# An antibody Fv against ribosomal protein uS19c

Our target was small ribosomal subunit protein uS19c from Ostreococcus tauri.

Target sequence: MARSLKKGPFVADKLMKKIELLHSKGEKTVIQTWSRSSTITPIMIGHTIAVHNGREHIPVFVTDQMVGHKLGEFSPTRTFRGHVKSDKKSKR

Starting design: VH: QVQLVQSGAEVKKPGASVKVSCKASGYTFTLSSMHWVRQAPGQGLEWIGYIPPYYGKAYYNQKFKNRVTMTRDTSTSTAYMELSRLRSEDTAVYYCARLFVHSTVPTYYLDIWGQGTTLTVSS VL: DIQMTQSPSSLSASVGDRVTITCKASQSLISNGVNWLNWYQQKPGKAPKLLIYAASYLQSGVPSRFSGSGSGTDFTLTISPVQAEDFATYYCQQDLSNPYTFGAGTKLELK

Predicted complex (target, then binder):
């Protein structure tokens, strides 16, 4: 079995399909996902993705500063006990 | 400084094709979609489509879908729009404009525009 | 397709005046709590310049004499007081759904 030596970010197939559909239709509907482990990639920028935290879907508006992070980082599973570093480096 | 610089004016005959370029600088090219908008003489603005440069798949206004191709070269930070089977009605100024995603308000918009490329289609 | 109807098509004003320009959409432009409506200024021979996004937010670097209001289908751009550099054509634009459409424009003229 041949396998690619290149590692890329994980994005759930169902999530990717939903994002592509919204681009094709030019729609602004909220995408629901359970895929906390999916990495935020540039195609997601400008979409609102509601990420399940075990209790509810938490809406996340994706900005360019979030690329490379996992969706679950923005939908905490319980009482937050630490700090998430916020970088204000979006460019004009 | 964010800047979009477009290729120069074009004169074409009906039935020909044109390819307009838009070179971006001052921001991360792959993180912002590029839109194309045209304006016929004395008329308003008409949206043509956009391309997210990282992904490279374009999305079009259905009106143009069979005649327009949008591409990009990420190594040169340049977007392209090719319009084929030209008609006199395609005479217009063609603009590229980048999509900016706002950092705190959940919205986006076209914040920076190229200078425009004049296309004249005449026999 | 969402139709964008601007009025008036042109108007005359003096420096110091208050002017209003209206824009009506054929359907609501609200999605996810946001009005997907922008306002642009265009001077002859120049590219459009963004003034207002999401109906009411002022773009960075745009003077506070520009303001946007409205929600759903009815929107207003207000310029008060009008300055000499404000004589231009103004466009509203929806970016809710493909194809993203512009109003026909409102030309603001001196006098």

Every structure and binding change here came from a computational model, and none was measured.

## The heavy-chain loops and their light-chain neighbours

We began in CDR-H3 with H:Pro106 to Glu (H: and L: mark the antibody's chains, each numbered sequentially; target residues have no prefix). Predicted recognition of the target was about equal to that of the starting design, which remained the current lead. Glutamate lay against Phe61 just as proline had, suggesting that this contact did not need a ring.

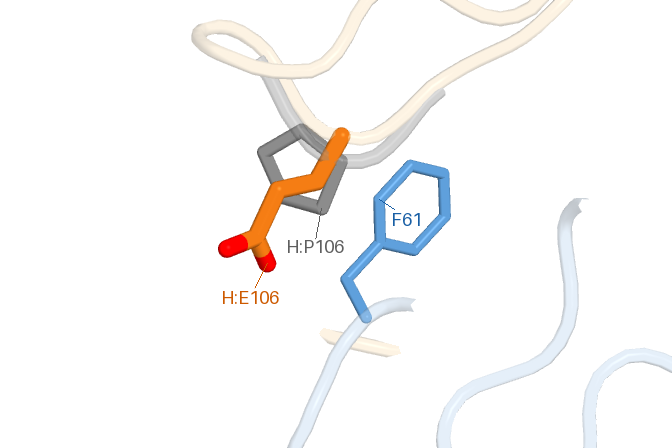
H:Pro106 to Glu beside Phe61, with the old side chain gray, the new one orange and the target blue. Dashes in these pictures mark polar contacts in a single prediction; the description keeps to bonds found in a majority of the models.

Next came H:Tyr55 to Asp, in CDR-H2. This variant was expected to bind far more weakly than the current lead and was dropped. The tyrosine had rested on Met16 and Ile43, whereas the variant could not be placed reliably on the target. A short, charged side chain was probably a poor partner for those hydrophobic residues.

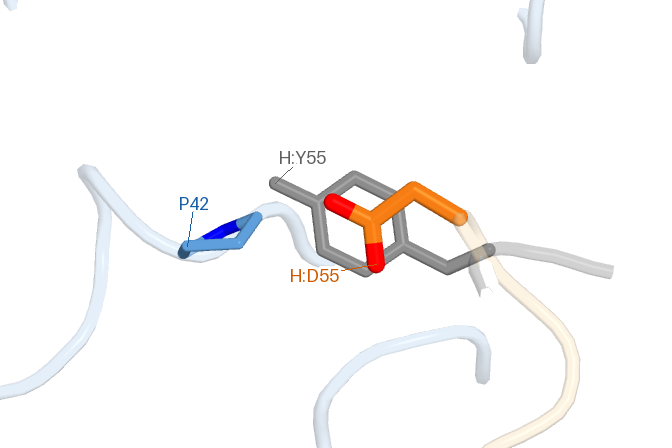
H:Tyr55 to Asp near Pro42, with the old binder laid onto the new pose.

The third round combined H:Leu31 to Ser, L:Trp36 to Tyr and L:Tyr57 to Asn. Together they were predicted to leave the antibody far less able to bind, and none was kept. In CDR-H1, H:Leu31 had covered Pro42, Ile45 and Asp64. In CDR-L1, L:Trp36 had leaned on Lys28, while L:Tyr57 in CDR-L2 had no consistent partner. Shrinking two contacting side chains may have been costly, but with simultaneous changes and no trustworthy pose, we cannot divide the blame.

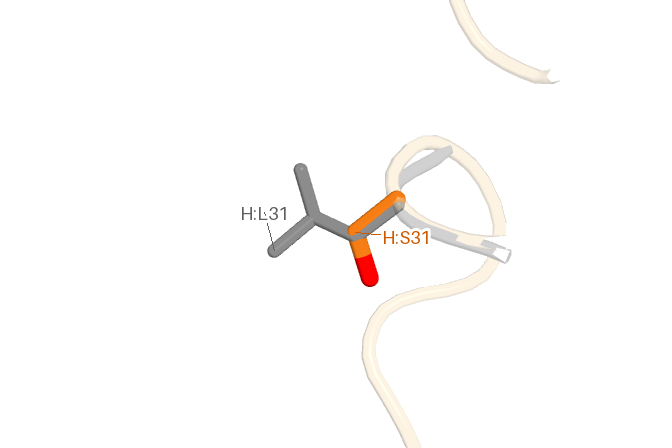
H:Leu31 to Ser, with the old binder superimposed on the new pose.

Back in CDR-H3, we had H:Ser103 to Pro. Modelled engagement of the target intensified slightly, and this became the current lead. Both residues only grazed Thr63, so the contacts did not explain the gain. Proline restricts the backbone and may have steadied the loop.

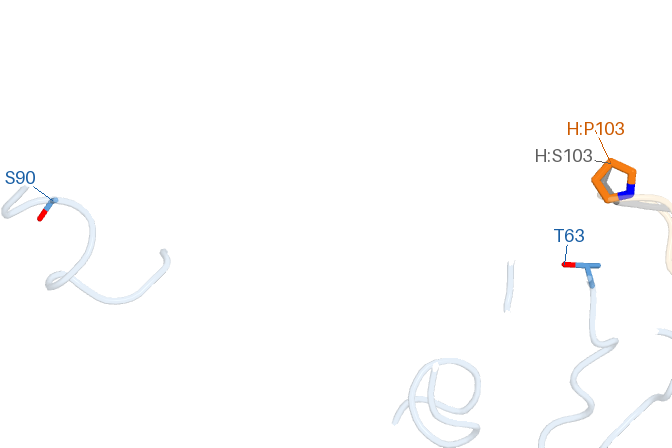
H:Ser103 to Pro, with Thr63 and Ser90.

## Around Lys28, Phe61 and Glu20

Round five brought L:Leu96 to Val, in CDR-L3. Predicted recognition roughly matched that of the current lead, so leucine stayed. It had pressed against Lys28 and hydrogen-bonded to it through the backbone; the shorter valine merely brushed Gly26, Glu27 and Lys28. New contacts nearby, including a hydrogen bond from L:Tyr100 to the Gly26 backbone, may have compensated.

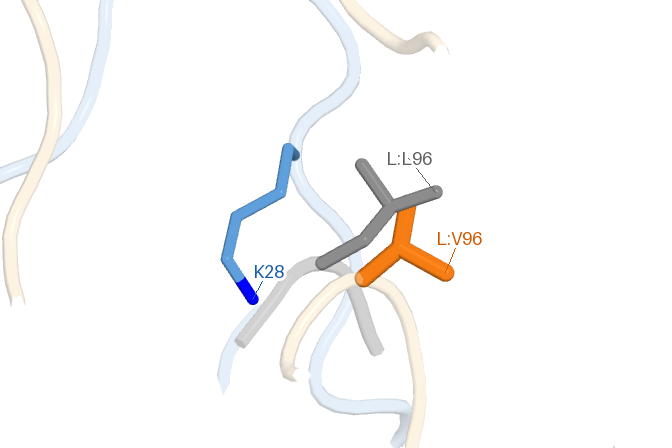
L:Leu96 to Val beside Lys28.

The next round paired H:His102 to Asn with H:Pro106 to Glu, both in CDR-H3. The pair was expected to bind slightly more tightly than the current lead, and both were carried forward. Histidine had skimmed Phe61 and Thr63, and asparagine skimmed only Phe61. Glutamate preserved the contact with Phe61, while neighbouring H:Pro103 settled onto Thr63. Since glutamate alone had been neutral earlier, the benefit could have come from asparagine or from the loop's replacements acting together.

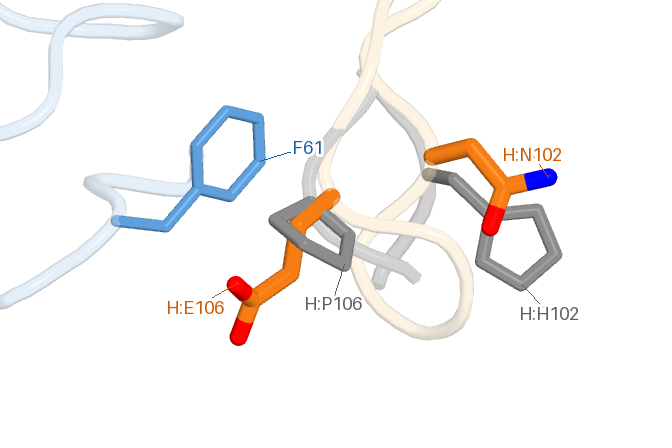
H:His102 to Asn and H:Pro106 to Glu, with Phe61.

Then came H:Lys57 to Gln, in CDR-H2. It was predicted to leave the antibody slightly less able to bind, so lysine was retained. Lysine had formed a salt bridge with Glu20, but neutral glutamine found no steady partner, and H:Tyr59 also lost its hydrogen bond to Glu20. Positive charge opposite this acidic residue seemed modestly useful.

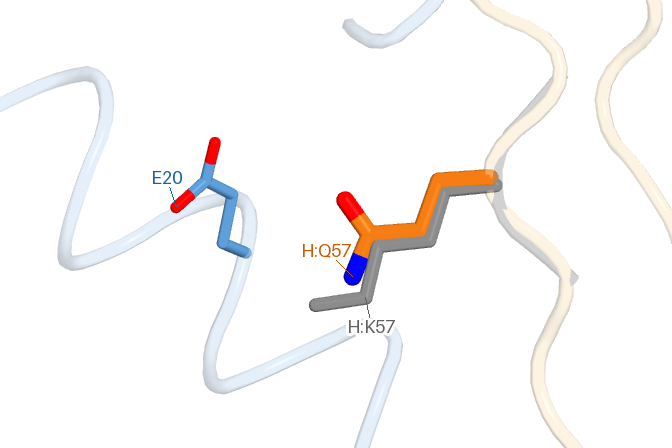
H:Lys57 to Gln, with Glu20.

Round eight returned to CDR-L3 with L:Asp95 to Trp. Computed engagement persisted essentially unchanged, and the current lead stood. Both residues hydrogen-bonded to Lys28 through their backbone, which may be why such different side chains were tolerated. Elsewhere, H:Tyr108 and L:Leu96 lost hydrogen bonds to Lys28, while L:Tyr100 gained one to the Gly26 backbone.

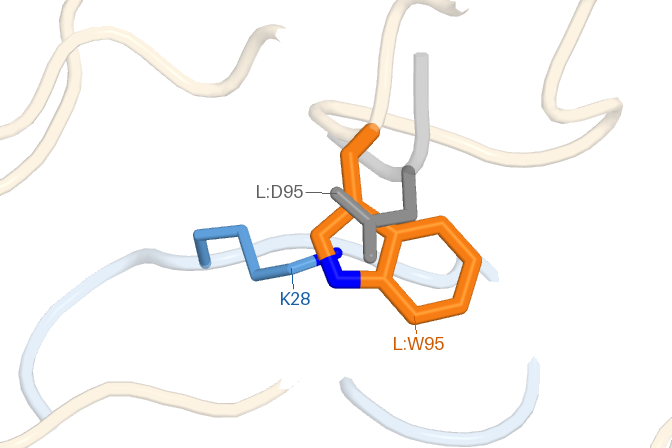
L:Asp95 to Trp beside Lys28.

Next door, the replacement was L:Leu96 to Tyr. Predicted recognition was on a par with the current lead's, and the variant was set aside. Tyrosine kept the backbone hydrogen bond to Lys28 but gave up leucine's packing against it. As with valine, that packing appeared dispensable.

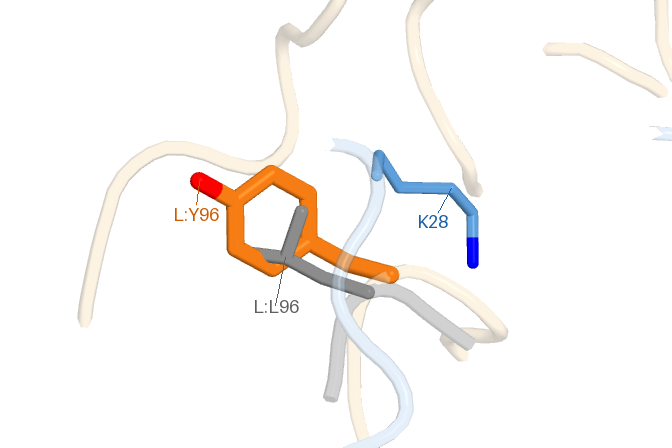
L:Leu96 to Tyr beside Lys28.

Round ten combined H:Ser33 to Asn, L:Val34 to Ile and L:Leu96 to Tyr. This variant was expected to bind more tightly, and it became the current lead. In CDR-H1, the asparagine just reached His23, where serine had made no lasting contact. In CDR-L1, neither valine nor isoleucine steadily touched the target, and L:Tyr96 again kept only its backbone bond to Lys28. Meanwhile H:Tyr55 gained contact with Met16 and Glu20, including a hydrogen bond to the latter, although several hydrogen bonds elsewhere disappeared. That rearrangement may have helped, but no single replacement could take the credit.

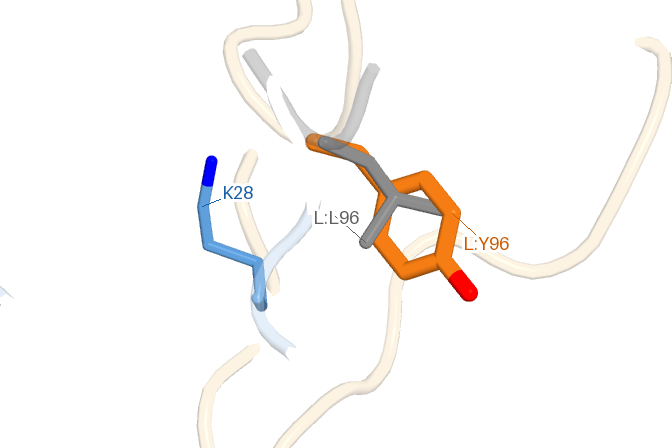
L:Leu96 to Tyr in the combined variant, with Lys28.

## Around Pro42, Ile43 and His23

The following round joined H:Leu31 to Ser with H:Glu106 to Pro. Modelled engagement waned sharply, and both replacements were discarded. Serine hydrogen-bonded to Asp64 but gave up leucine's packing across Pro42, Ile45 and Asp64. Proline, like glutamate, sat against Phe61. Because those two had been interchangeable in the first round, the loss of leucine's hydrophobic cover was the likelier cause, although serine was never tested alone.

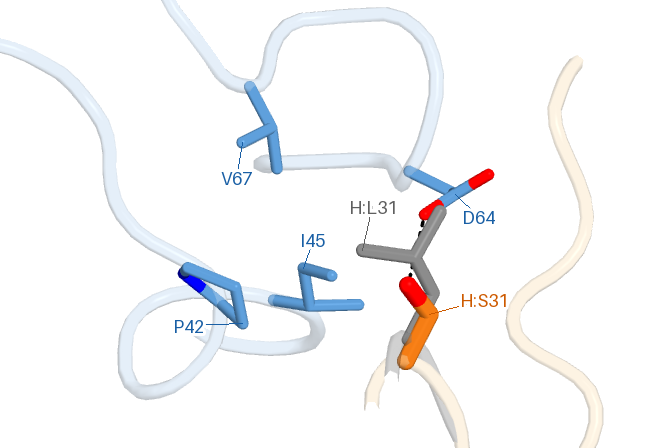
H:Leu31 to Ser, with Pro42, Ile45, Asp64 and Val67.

Round twelve took us to CDR-H2 and H:Pro52 to Leu. Predicted recognition was slightly improved over the current lead, and leucine was adopted. Proline had hardly reached His23, whereas leucine nestled against both His23 and Ile43, each in a target helix. Its longer hydrophobic side chain probably filled space between them. H:Tyr55 also shifted from Met16 and Glu20 to Thr41 and Pro42.

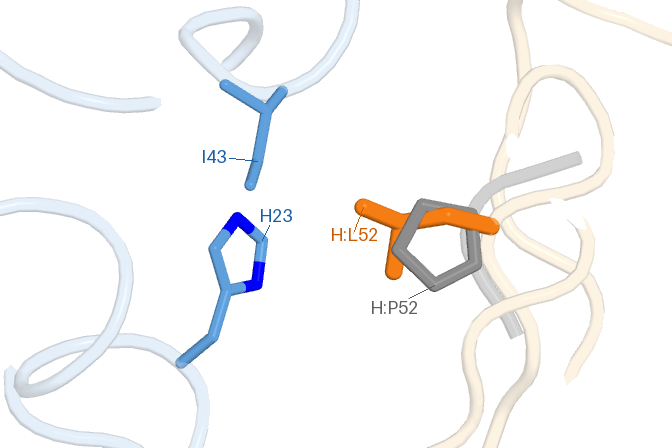
H:Pro52 to Leu, with His23 and Ile43.

At the same position, we then had H:Leu52 to Ile. This was predicted to leave the antibody about as able to bind, so leucine remained. Isoleucine, which branches closer to the backbone, held Ile43 but lost His23. H:Tyr50 picked up packing against His23, perhaps making up the difference.

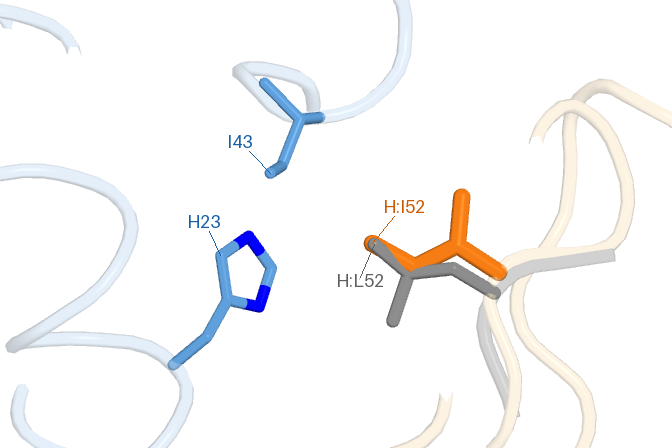
H:Leu52 to Ile, with His23 and Ile43.

## The target loops at Val30 and Thr41

In CDR-L1, the next replacement was L:Ser31 to Trp. Computed engagement intensified slightly, making this the current lead. Tryptophan preserved serine's contact with Lys28, including a hydrogen bond to its backbone, and extended across Thr29 and Val30. The broad indole ring plausibly helped by covering more of this loop. L:Asn98 also gained a backbone hydrogen bond with Gly26.

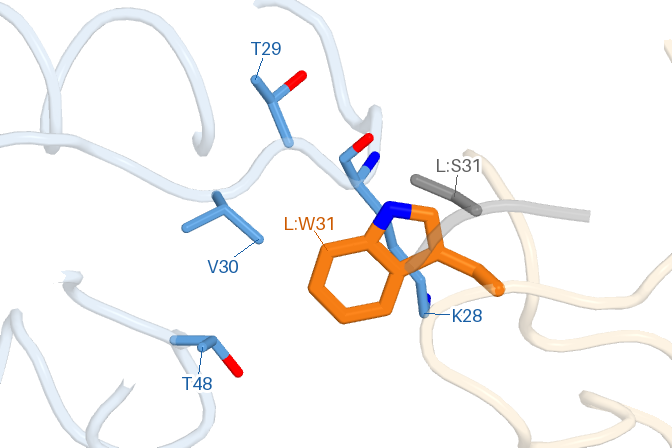
L:Ser31 to Trp, with Lys28, Thr29, Val30 and Thr48.

Round fifteen brought H:Tyr55 to Met, in CDR-H2. Predicted recognition was about equal to the current lead's, and tyrosine stayed. Methionine kept the contact with Ile43 but lost Pro42 and the hydrogen bond to Thr41. Set beside the aspartate result, this suggested that hydrophobic bulk mattered more here than the ring or its hydroxyl.

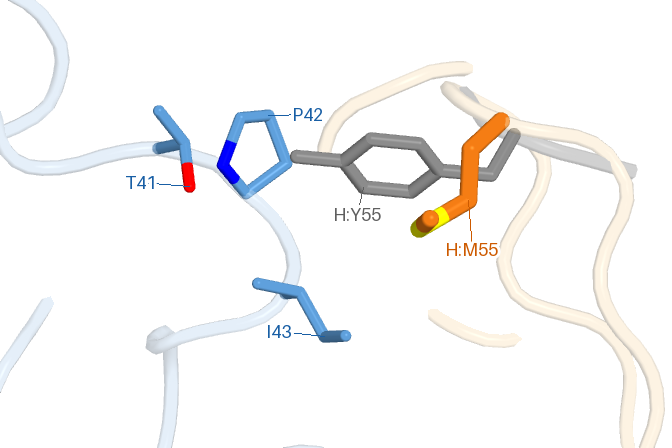
H:Tyr55 to Met, with Thr41, Pro42 and Ile43.

## The whole interface

The best design was the one from round fourteen. Its heavy chain carried H:Ser33 to Asn, H:Pro52 to Leu, H:His102 to Asn, H:Ser103 to Pro and H:Pro106 to Glu. Its light chain carried L:Ser31 to Trp, L:Val34 to Ile and L:Leu96 to Tyr. Those mostly small steps added up to far better predicted binding than at the start, with a confidently modelled interface.

Final design: VH: QVQLVQSGAEVKKPGASVKVSCKASGYTFTLSNMHWVRQAPGQGLEWIGYILPYYGKAYYNQKFKNRVTMTRDTSTSTAYMELSRLRSEDTAVYYCARLFVNPTVETYYLDIWGQGTTLTVSS VL: DIQMTQSPSSLSASVGDRVTITCKASQSLIWNGINWLNWYQQKPGKAPKLLIYAASYLQSGVPSRFSGSGSGTDFTLTISPVQAEDFATYYCQQDYSNPYTFGAGTKLELK

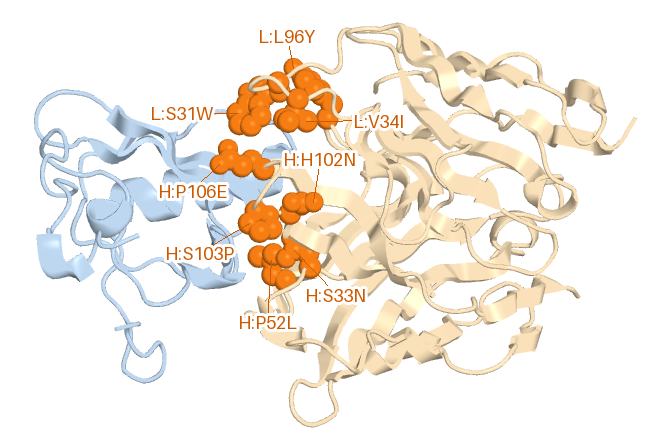
The final complex, with the target pale blue, the binder pale orange and side chains that differ from the start as orange spheres.

So what did this target want from a binder? The predictions favored hydrophobic cover around Pro42, Ile43 and Ile45: leucine at H:31, leucine or isoleucine at H:52, and tyrosine or methionine at H:55. Alongside them, H:Val101 and H:Pro103 covered the surface around Phe61 and Thr63, although the valine was never varied.

Around Lys28, the predictions favored a broad aromatic side chain at L:31, with H:Tyr108 and L:Trp36 also contacting the lysine. L:95 and L:96 bonded through their backbones and tolerated quite different side chains.

The changes to avoid, on these predictions, were those that put small polar or charged residues on the hydrophobic patch: aspartate at H:55 and probably serine at H:31. Removing the positive charge at H:57 carried a smaller penalty.